# Tuning a nanobody against Hydrocarboniphaga cytochrome c

The target is cytochrome c from Hydrocarboniphaga: MRSVWKWSVWLSLIVSSVSPALAVELEGFDKDVMQAMDDAFKDLEPVIGARNTEAAISDVQVLLEGYQWTGDYFKARTDTPDAVQWNAEGHALLESVLASLNRQDFEKAAESARATAKNCKACHEVYKKSLSR

The starting nanobody, numbered sequentially along its chain: QVKLQESGGGLVQPGGSLRLSCASSVPISSFSIMGWYRQAPGKQRELVAGITRYGDEVYADSVKGRFTISRDDAKNTVFLQMNSLTTEDTAVYYCNALSFEDYKITTYWGQGTQVTVSS

A model of the two together, with the target as the first chain:
């Protein structure tokens, strides 16, 4: 004997199609700087994994210069405090990568490089559409 | 090798105007972006305006509508027209340029020119 109790629970799926109410325009963002940073990021973890200290330091130096300009850009605006914070955090993480590479701590360097990539992705998820324009 | 030379700074009354020039010793088309930073006493250096090699312009929110950046590639010069000046615009203004070659970013600075807005 199977007794089946049917409880009709009306789950209202609140599907909020949340359109971005406002897209921040990033006029005058330097595309060449962004391309150089993207290329250095794609190369960084592989060269750390290969224990290539010179190539890894070269990539980090490109990233530090790019983070400096990018930080100056976002600080000059009043509408991107999240990007200012992400930039400051990413810069500190890159300094950690550099310090780890200088002591040949490739495990820590790789950890800090992955954290920097997550930081970069967080900013891109908010501003990627504006940068591609 | 690369030399950036600012000119056009000076003393001006509130509400006045100045035009800064930055002459480059190399073609300015070789830079990805050129612009102006400023540093007031006791403050950090801040971006004021920039212009990319493609003509895209950036302005700090504090100067939008008052300052205009422009470039003249034939003269290897970038200009900053500063209108409606206030005492808060008092600073040393530095020309800045970024180049991108062989996957390197190189940053160049001028020596700075003083702008003083005072009654």
């Amino acid at each position: 004997m199977r007794s089946v109790w049917k409880w009709s629970v009306w789950l209202s799926l609140i599907v909020s199609s949340v359109s971005p109410a406002l897209a921040v325009e990033l006029e005058g963002f330097d595309k060449d700087v962004m391309q150089a940073m993207d290329d250095a990021f794609k190369d960084l973890e592989p060269v750390i994994g290969a224990r290539n200290t010179e190539a890894a330091i070269s990539d980090v130096q490109v990233l530090l210069e790019g983070y400096q300009w990018t930080g100056d850009y976002f600080k000059a605006r009043t509408d991107t405090p999240d990007a200012v914070q992400w930039n400051a955090e990413g810069h500190a993480l890159l300094e950690s990568v550099l310090a780890s590479l200088n002591r040949q701590d490739f495990e820590k360097a790789a950890e800090s490089a992955r954290a920097t990539a997550k930081n970069c992705k967080a900013c891109h998820e908010v501003y990627k559409k504006s940068l591609s324009r | 090798q690369v030399k950036l030379q600012e000119s056009g700074g000076g003393l001006v009354q509130p509400g006045g105007s100045l035009r800064l020039s930055c002459a480059s010793s190399v073609p300015i088309s070789s830079f990805s972006i050129m612009g102006w930073y400023r540093q007031a006493p006791g403050k950090q250096r801040e971006l004021v305006a920039g212009i990319t090699r493609y003509g895209d312009e950036v302005y700090a929110d504090s100067v939008k509508g008052r300052f205009t950046i422009s470039r003249d590639d034939a003269k290897n010069t970038v200009f900053l027209q500063m209108n409606s000046l206030t005492t808060e615009d008092t600073a040393v203004y530095y020309c800045n340029a970024l180049s991108f070659e062989d996957y390197k970013i190189t940053t160049y600075w001028g020596q700075g020119t003083q702008v003083t807005v005072s009654s």

All structures and outcomes here come from computation, not from experiment.

## The CDR loops and the target's helices

Problem: Binder I33 rests against target D30 and W69, and binder V58 against target G28 and Y73. True or false: I to G at position 33 with V to E at position 58 favors binding.

Solution: False; predicted binding is far weaker, with no reliable pose. Both mutations remove hydrophobic side chains, probably uncovering the target's aromatic rings.

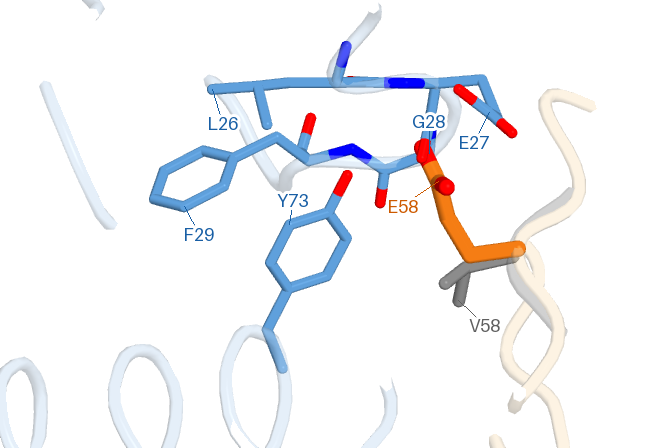
V to E at position 58, overlaid on the earlier pose near target G28 and Y73 (old side chain gray, new orange, target blue). Dashes in these pictures mark polar contacts in a single prediction; a bond that most other predictions lack is treated as absent in the text.

Problem: Binder V58 touches target G28 and Y73, while binder I105 meets target A36, V62 and E65. How does a variant with V to I at position 58 and I to A at position 105 bind?

Solution: Far more weakly than the start, the model predicts, and its placement is uncertain. Alanine may leave a gap, or isoleucine may crowd its neighbors.

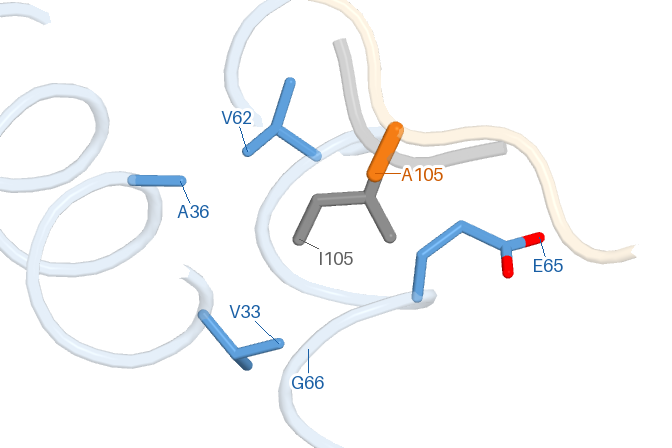
I to A at position 105, overlaid on the earlier pose near target A36, V62 and E65.

Problem: Binder S32 hydrogen-bonds to target D30 and touches target D32; binder I105 meets target A36, V62 and E65. Verdict on S to L at position 32 with I to L at position 105?

Solution: Predicted to be beneficial, so this variant becomes the current lead. L32 lies against target D32 and V33, while L105 keeps target V62 and E65. Binder T52, Y54 and F100 gain contacts with target D30, D32 and V62 respectively, though binder I33 loses D30. Broader packing plausibly outweighs the lost hydrogen bond.

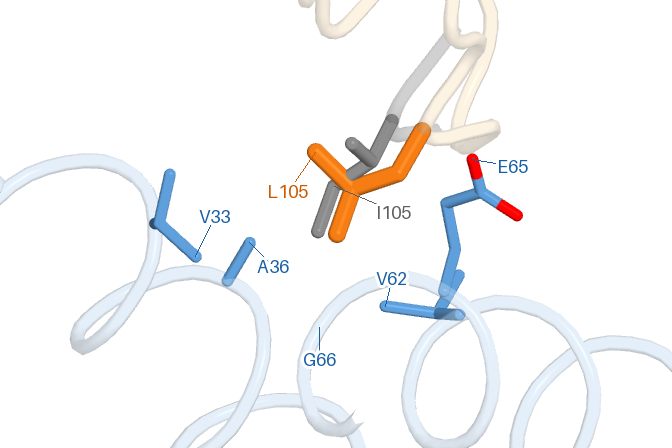
I to L at position 105, with target A36, V62 and E65.

Problem: Binder T107 hydrogen-bonds to target E65. T to I at position 107: good idea or bad?

Solution: Bad idea; predicted binding drops below the current lead's. Isoleucine only grazes E65, and binder L32 loses target V33. The acid probably misses threonine's hydroxyl.

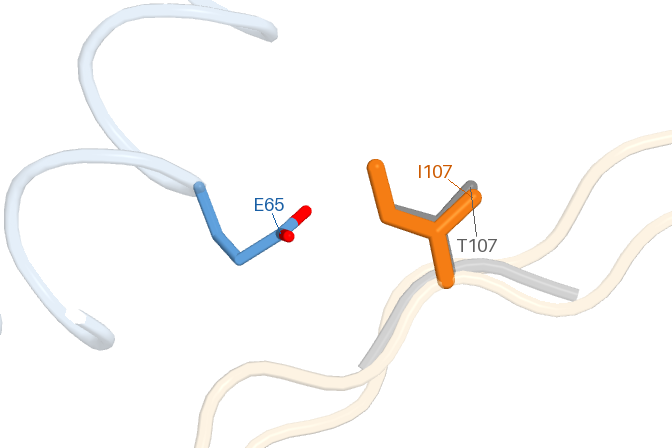
T to I at position 107, with target E65.

Problem: Binder D56 skims target G28. Binder Y103 touches target S58, D59 and V62, hydrogen-bonding to D59. Would D to E at position 56 with Y to W at position 103 compromise the hold?

Solution: Yes, severely in the prediction, which finds no dependable pose. Both side chains grow, so crowding is possible, but neither can be singled out.

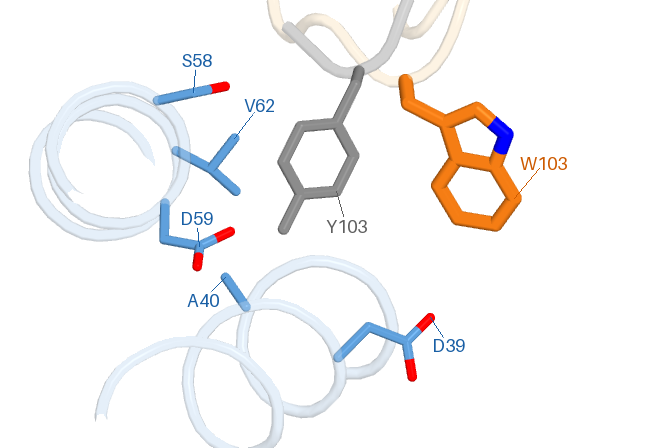
Y to W at position 103, overlaid on the earlier pose near target S58, D59 and V62.

## Around target W69 and V62

Problem: Binder I33 leans on target W69, and binder T107 hydrogen-bonds to target E65. I to V at position 33 with T to H at position 107: tighter, looser or the same?

Solution: Much looser, as modelled, with no trustworthy placement. Valine may fall short of W69, and histidine may not reproduce threonine's bonding geometry.

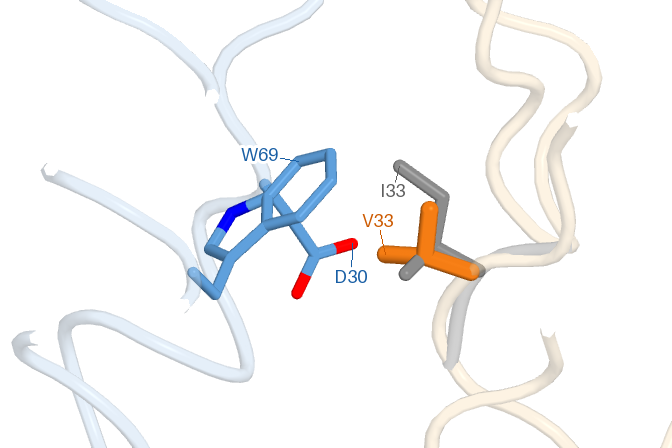
I to V at position 33, overlaid on the earlier pose near target D30 and W69.

Problem: Binder Y54 touches target K31 and hydrogen-bonds to target D32; binder L98 sits against target W69. True or false: Y to L at position 54 with L to V at position 98 favors binding.

Solution: False; computed binding falls sharply. L54 has no stable contact, V98 only brushes target V33 and W69, and binder Y103 loses target S58. Both smaller side chains appear to lack reach.

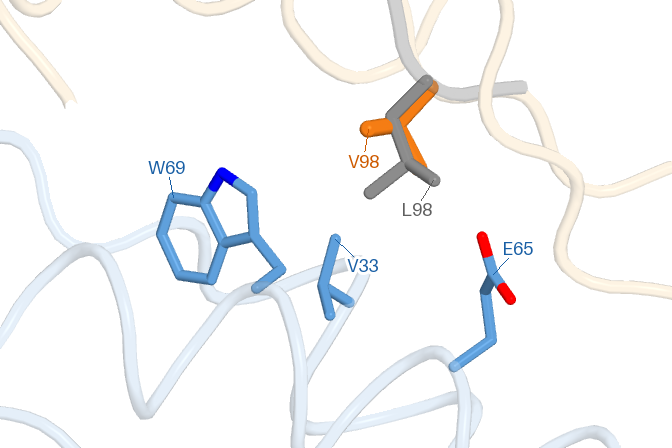
L to V at position 98, with target V33, E65 and W69.

Problem: Binder Y103 covers target S58, D59 and V62, and binder L105 covers target V62 and E65. How does a variant with Y to W at position 103 and L to S at position 105 bind?

Solution: Far more weakly than the current lead, by prediction, and without a convincing pose. Serine sacrifices hydrophobic surface and tryptophan lacks tyrosine's hydroxyl; either could matter.

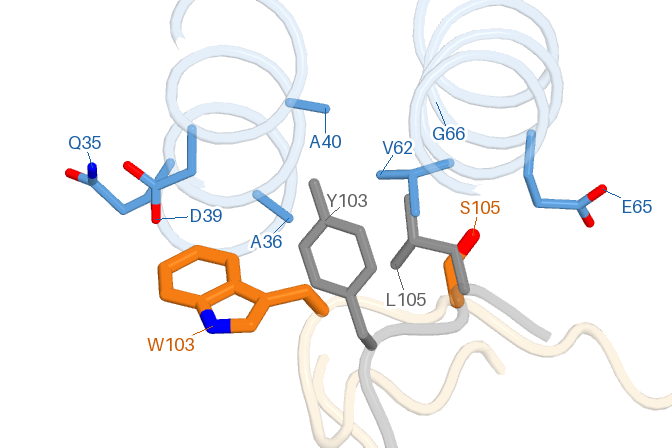
Y to W at position 103 and L to S at position 105, overlaid on the earlier pose near target A36, V62 and E65.

## The acidic side chains of target D32 and E65

Problem: Binder R53 forms a salt bridge with target D32, and binder Y103 hydrogen-bonds to target D59. Verdict on R to Q at position 53 with Y to F at position 103?

Solution: Detrimental to predicted binding. The nanobody adopts a different pose, with Q53 grazing target K108 and F103 against target R114. Losing both polar links may leave the original site less attractive.

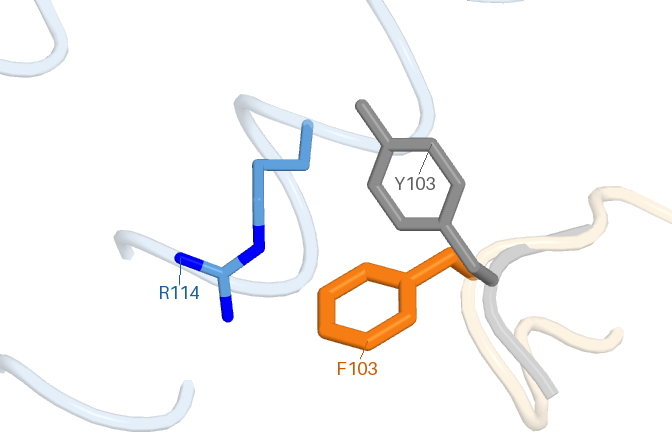
Y to F at position 103 near target R114, with the old binder overlaid on the new pose.

Problem: Binder Y54 contacts target K31 and D32, and binder F100 contacts target A36 and V62. Y to D at position 54 with F to Y at position 100: good idea or bad?

Solution: Neither; predicted binding holds about steady, and the current lead stays. D54 makes no lasting contact, Y100 keeps only A36, and binder Y103 releases target S58 and D59. Restored packing of binder I33 on target D30 and binder L105 on target A36 may compensate.

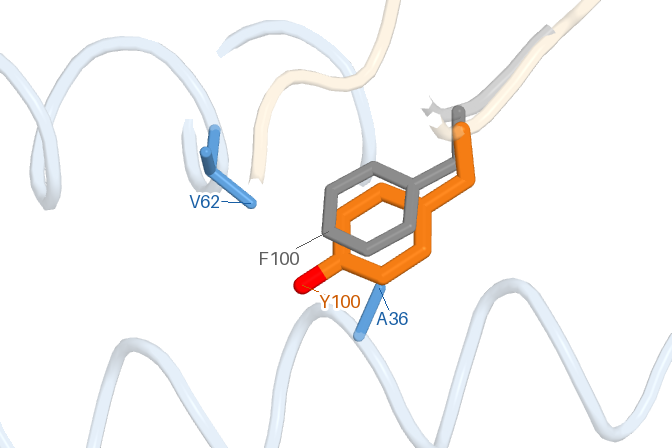
F to Y at position 100, with target A36 and V62.

Problem: Binder L105 touches target V62 and E65, and binder T107 hydrogen-bonds to that same glutamate. Would L to K at position 105 with T to R at position 107 compromise the hold?

Solution: Yes, the expected hold is far weaker, and no clear pose emerges. Positive charges look tempting beside an acid, but these long side chains probably cannot replace close packing and a short hydrogen bond.

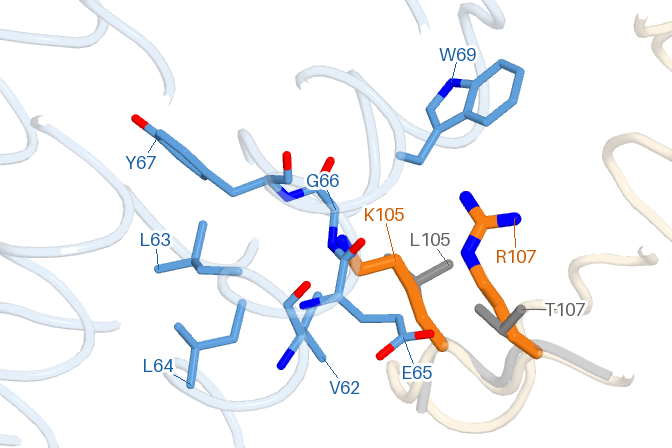
L to K at position 105 and T to R at position 107, overlaid on the earlier pose near target V62, E65 and W69.

## The target loop from E27 to D30

Problem: Binder E57 brushes target E27 and G28, while binder V58 rests on target G28 and Y73. E to T at position 57 with V to H at position 58: tighter, looser or the same?

Solution: Tighter in the model, and both mutations join the current lead. T57 remains peripheral, while H58 keeps valine's contacts and hydrogen-bonds to the G28 backbone. Binder I33 regains target D30, and binder L47 shifts from target A76 to Y73. The new bond may help, as may removing a negative charge near E27.

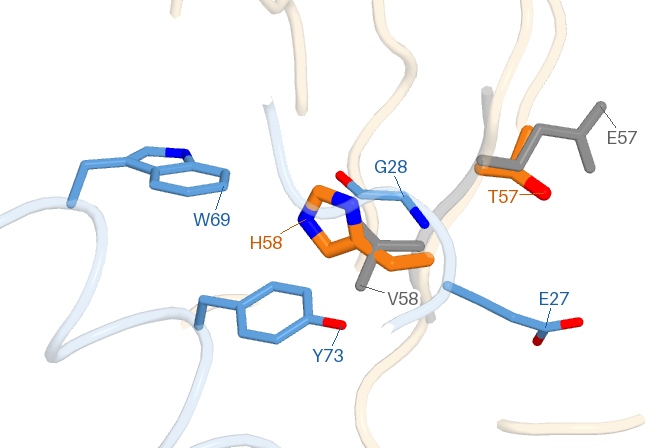
V to H at position 58 and E to T at position 57, with target E27, G28 and Y73.

Problem: Binder L32 lies against target D32 and V33. True or false: L to N at position 32 favors binding.

Solution: False; it is predicted to disfavor binding. N32 only skims target D30, D32 and V33. Binder L98 picks up V33, but binder Y103 loses target V62 and its bond to target D59. Leucine's nonpolar bulk likely fits here better than an amide.

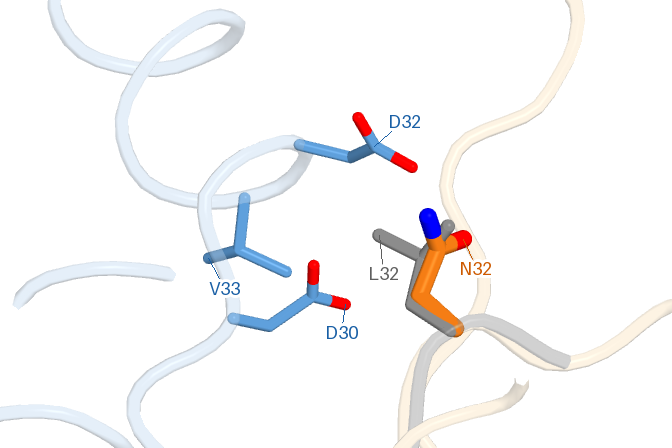
L to N at position 32, with target D30, D32 and V33.

Problem: Binder D56 scarcely reaches target G28. How does a variant with D to K at position 56 bind?

Solution: Far more weakly than the current lead, as computed, with no reliable pose. The contacts do not explain this; aspartate might help shape CDR2.

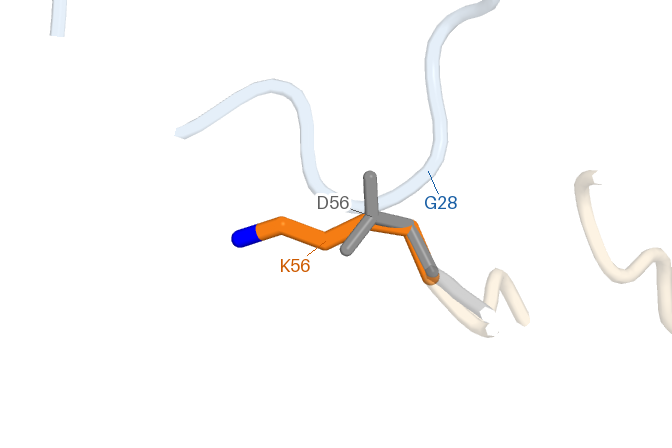
D to K at position 56, overlaid on the earlier pose near target G28.

Problem: Binder I33 touches target D30 and W69, and binder D56 grazes target G28. Verdict on I to R at position 33 with D to N at position 56?

Solution: Strongly detrimental in the prediction, which leaves the placement uncertain. Arginine may be too long for this spot, or losing aspartate may unsettle CDR2.

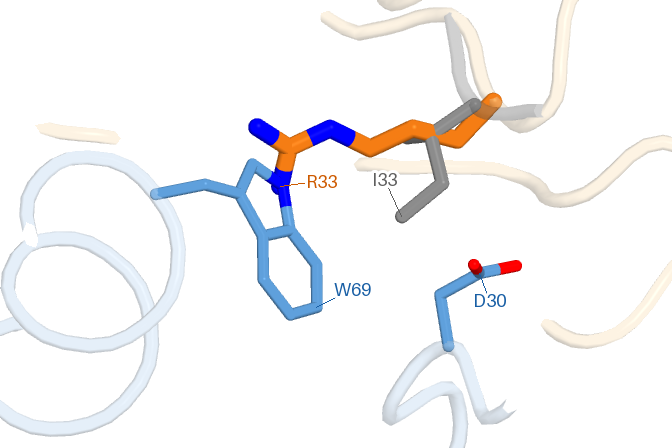
I to R at position 33, overlaid on the earlier pose near target D30 and W69.

Problem: Binder I33 sits against target D30 and W69. I to P at position 33: good idea or bad?

Solution: Good idea; predicted affinity rises, making this the current lead. P33 keeps both contacts and adds target V33. Binder L47 returns from target Y73 to A76, while binder Y103 loses target V62 and its bond to target D59. Proline's compact ring plausibly fits snugly while stiffening CDR1.

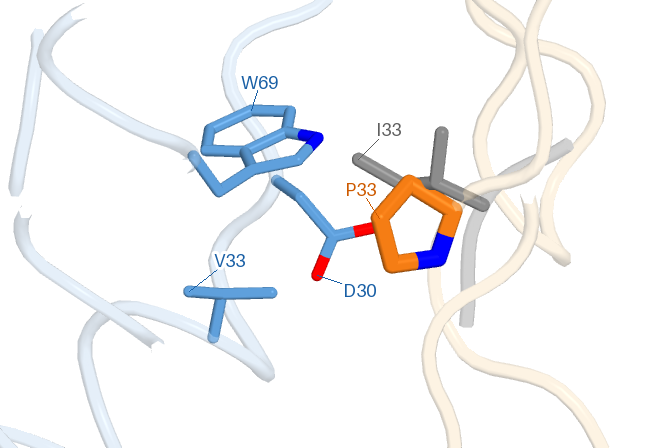
I to P at position 33, with target D30, V33 and W69.

## The whole interface

The best design carries L32, P33, T57, H58 and L105, and is predicted to bind far better than the start: QVKLQESGGGLVQPGGSLRLSCASSVPISSFLPMGWYRQAPGKQRELVAGITRYGDTHYADSVKGRFTISRDDAKNTVFLQMNSLTTEDTAVYYCNALSFEDYKLTTYWGQGTQVTVSS

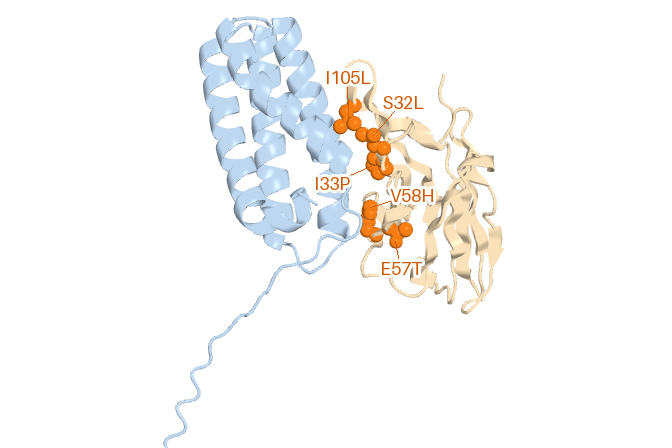
The final complex, with the target pale blue, the binder pale orange and side chains that differ from the start as orange spheres.

The predictions favor nonpolar packing at the center: binder L32, P33 and L98 over target V33 and W69, and binder F100 and L105 over target A36 and V62. Around it they favor well-placed polar partners: binder R53 for target D32, H58 for the target G28 backbone, and T107's hydroxyl for target E65. The binder's framework, never varied here, adds Y37, L47, A60 and D61 along target D72 to T78, and a salt bridge from K64 to target E27.

Single mutations argue against asparagine at binder position 32, lysine at 56 and isoleucine at 107. Paired mutations suggest, less certainly, avoiding smaller side chains at 98 and 105, tryptophan at 103, and long positive residues beside target E65.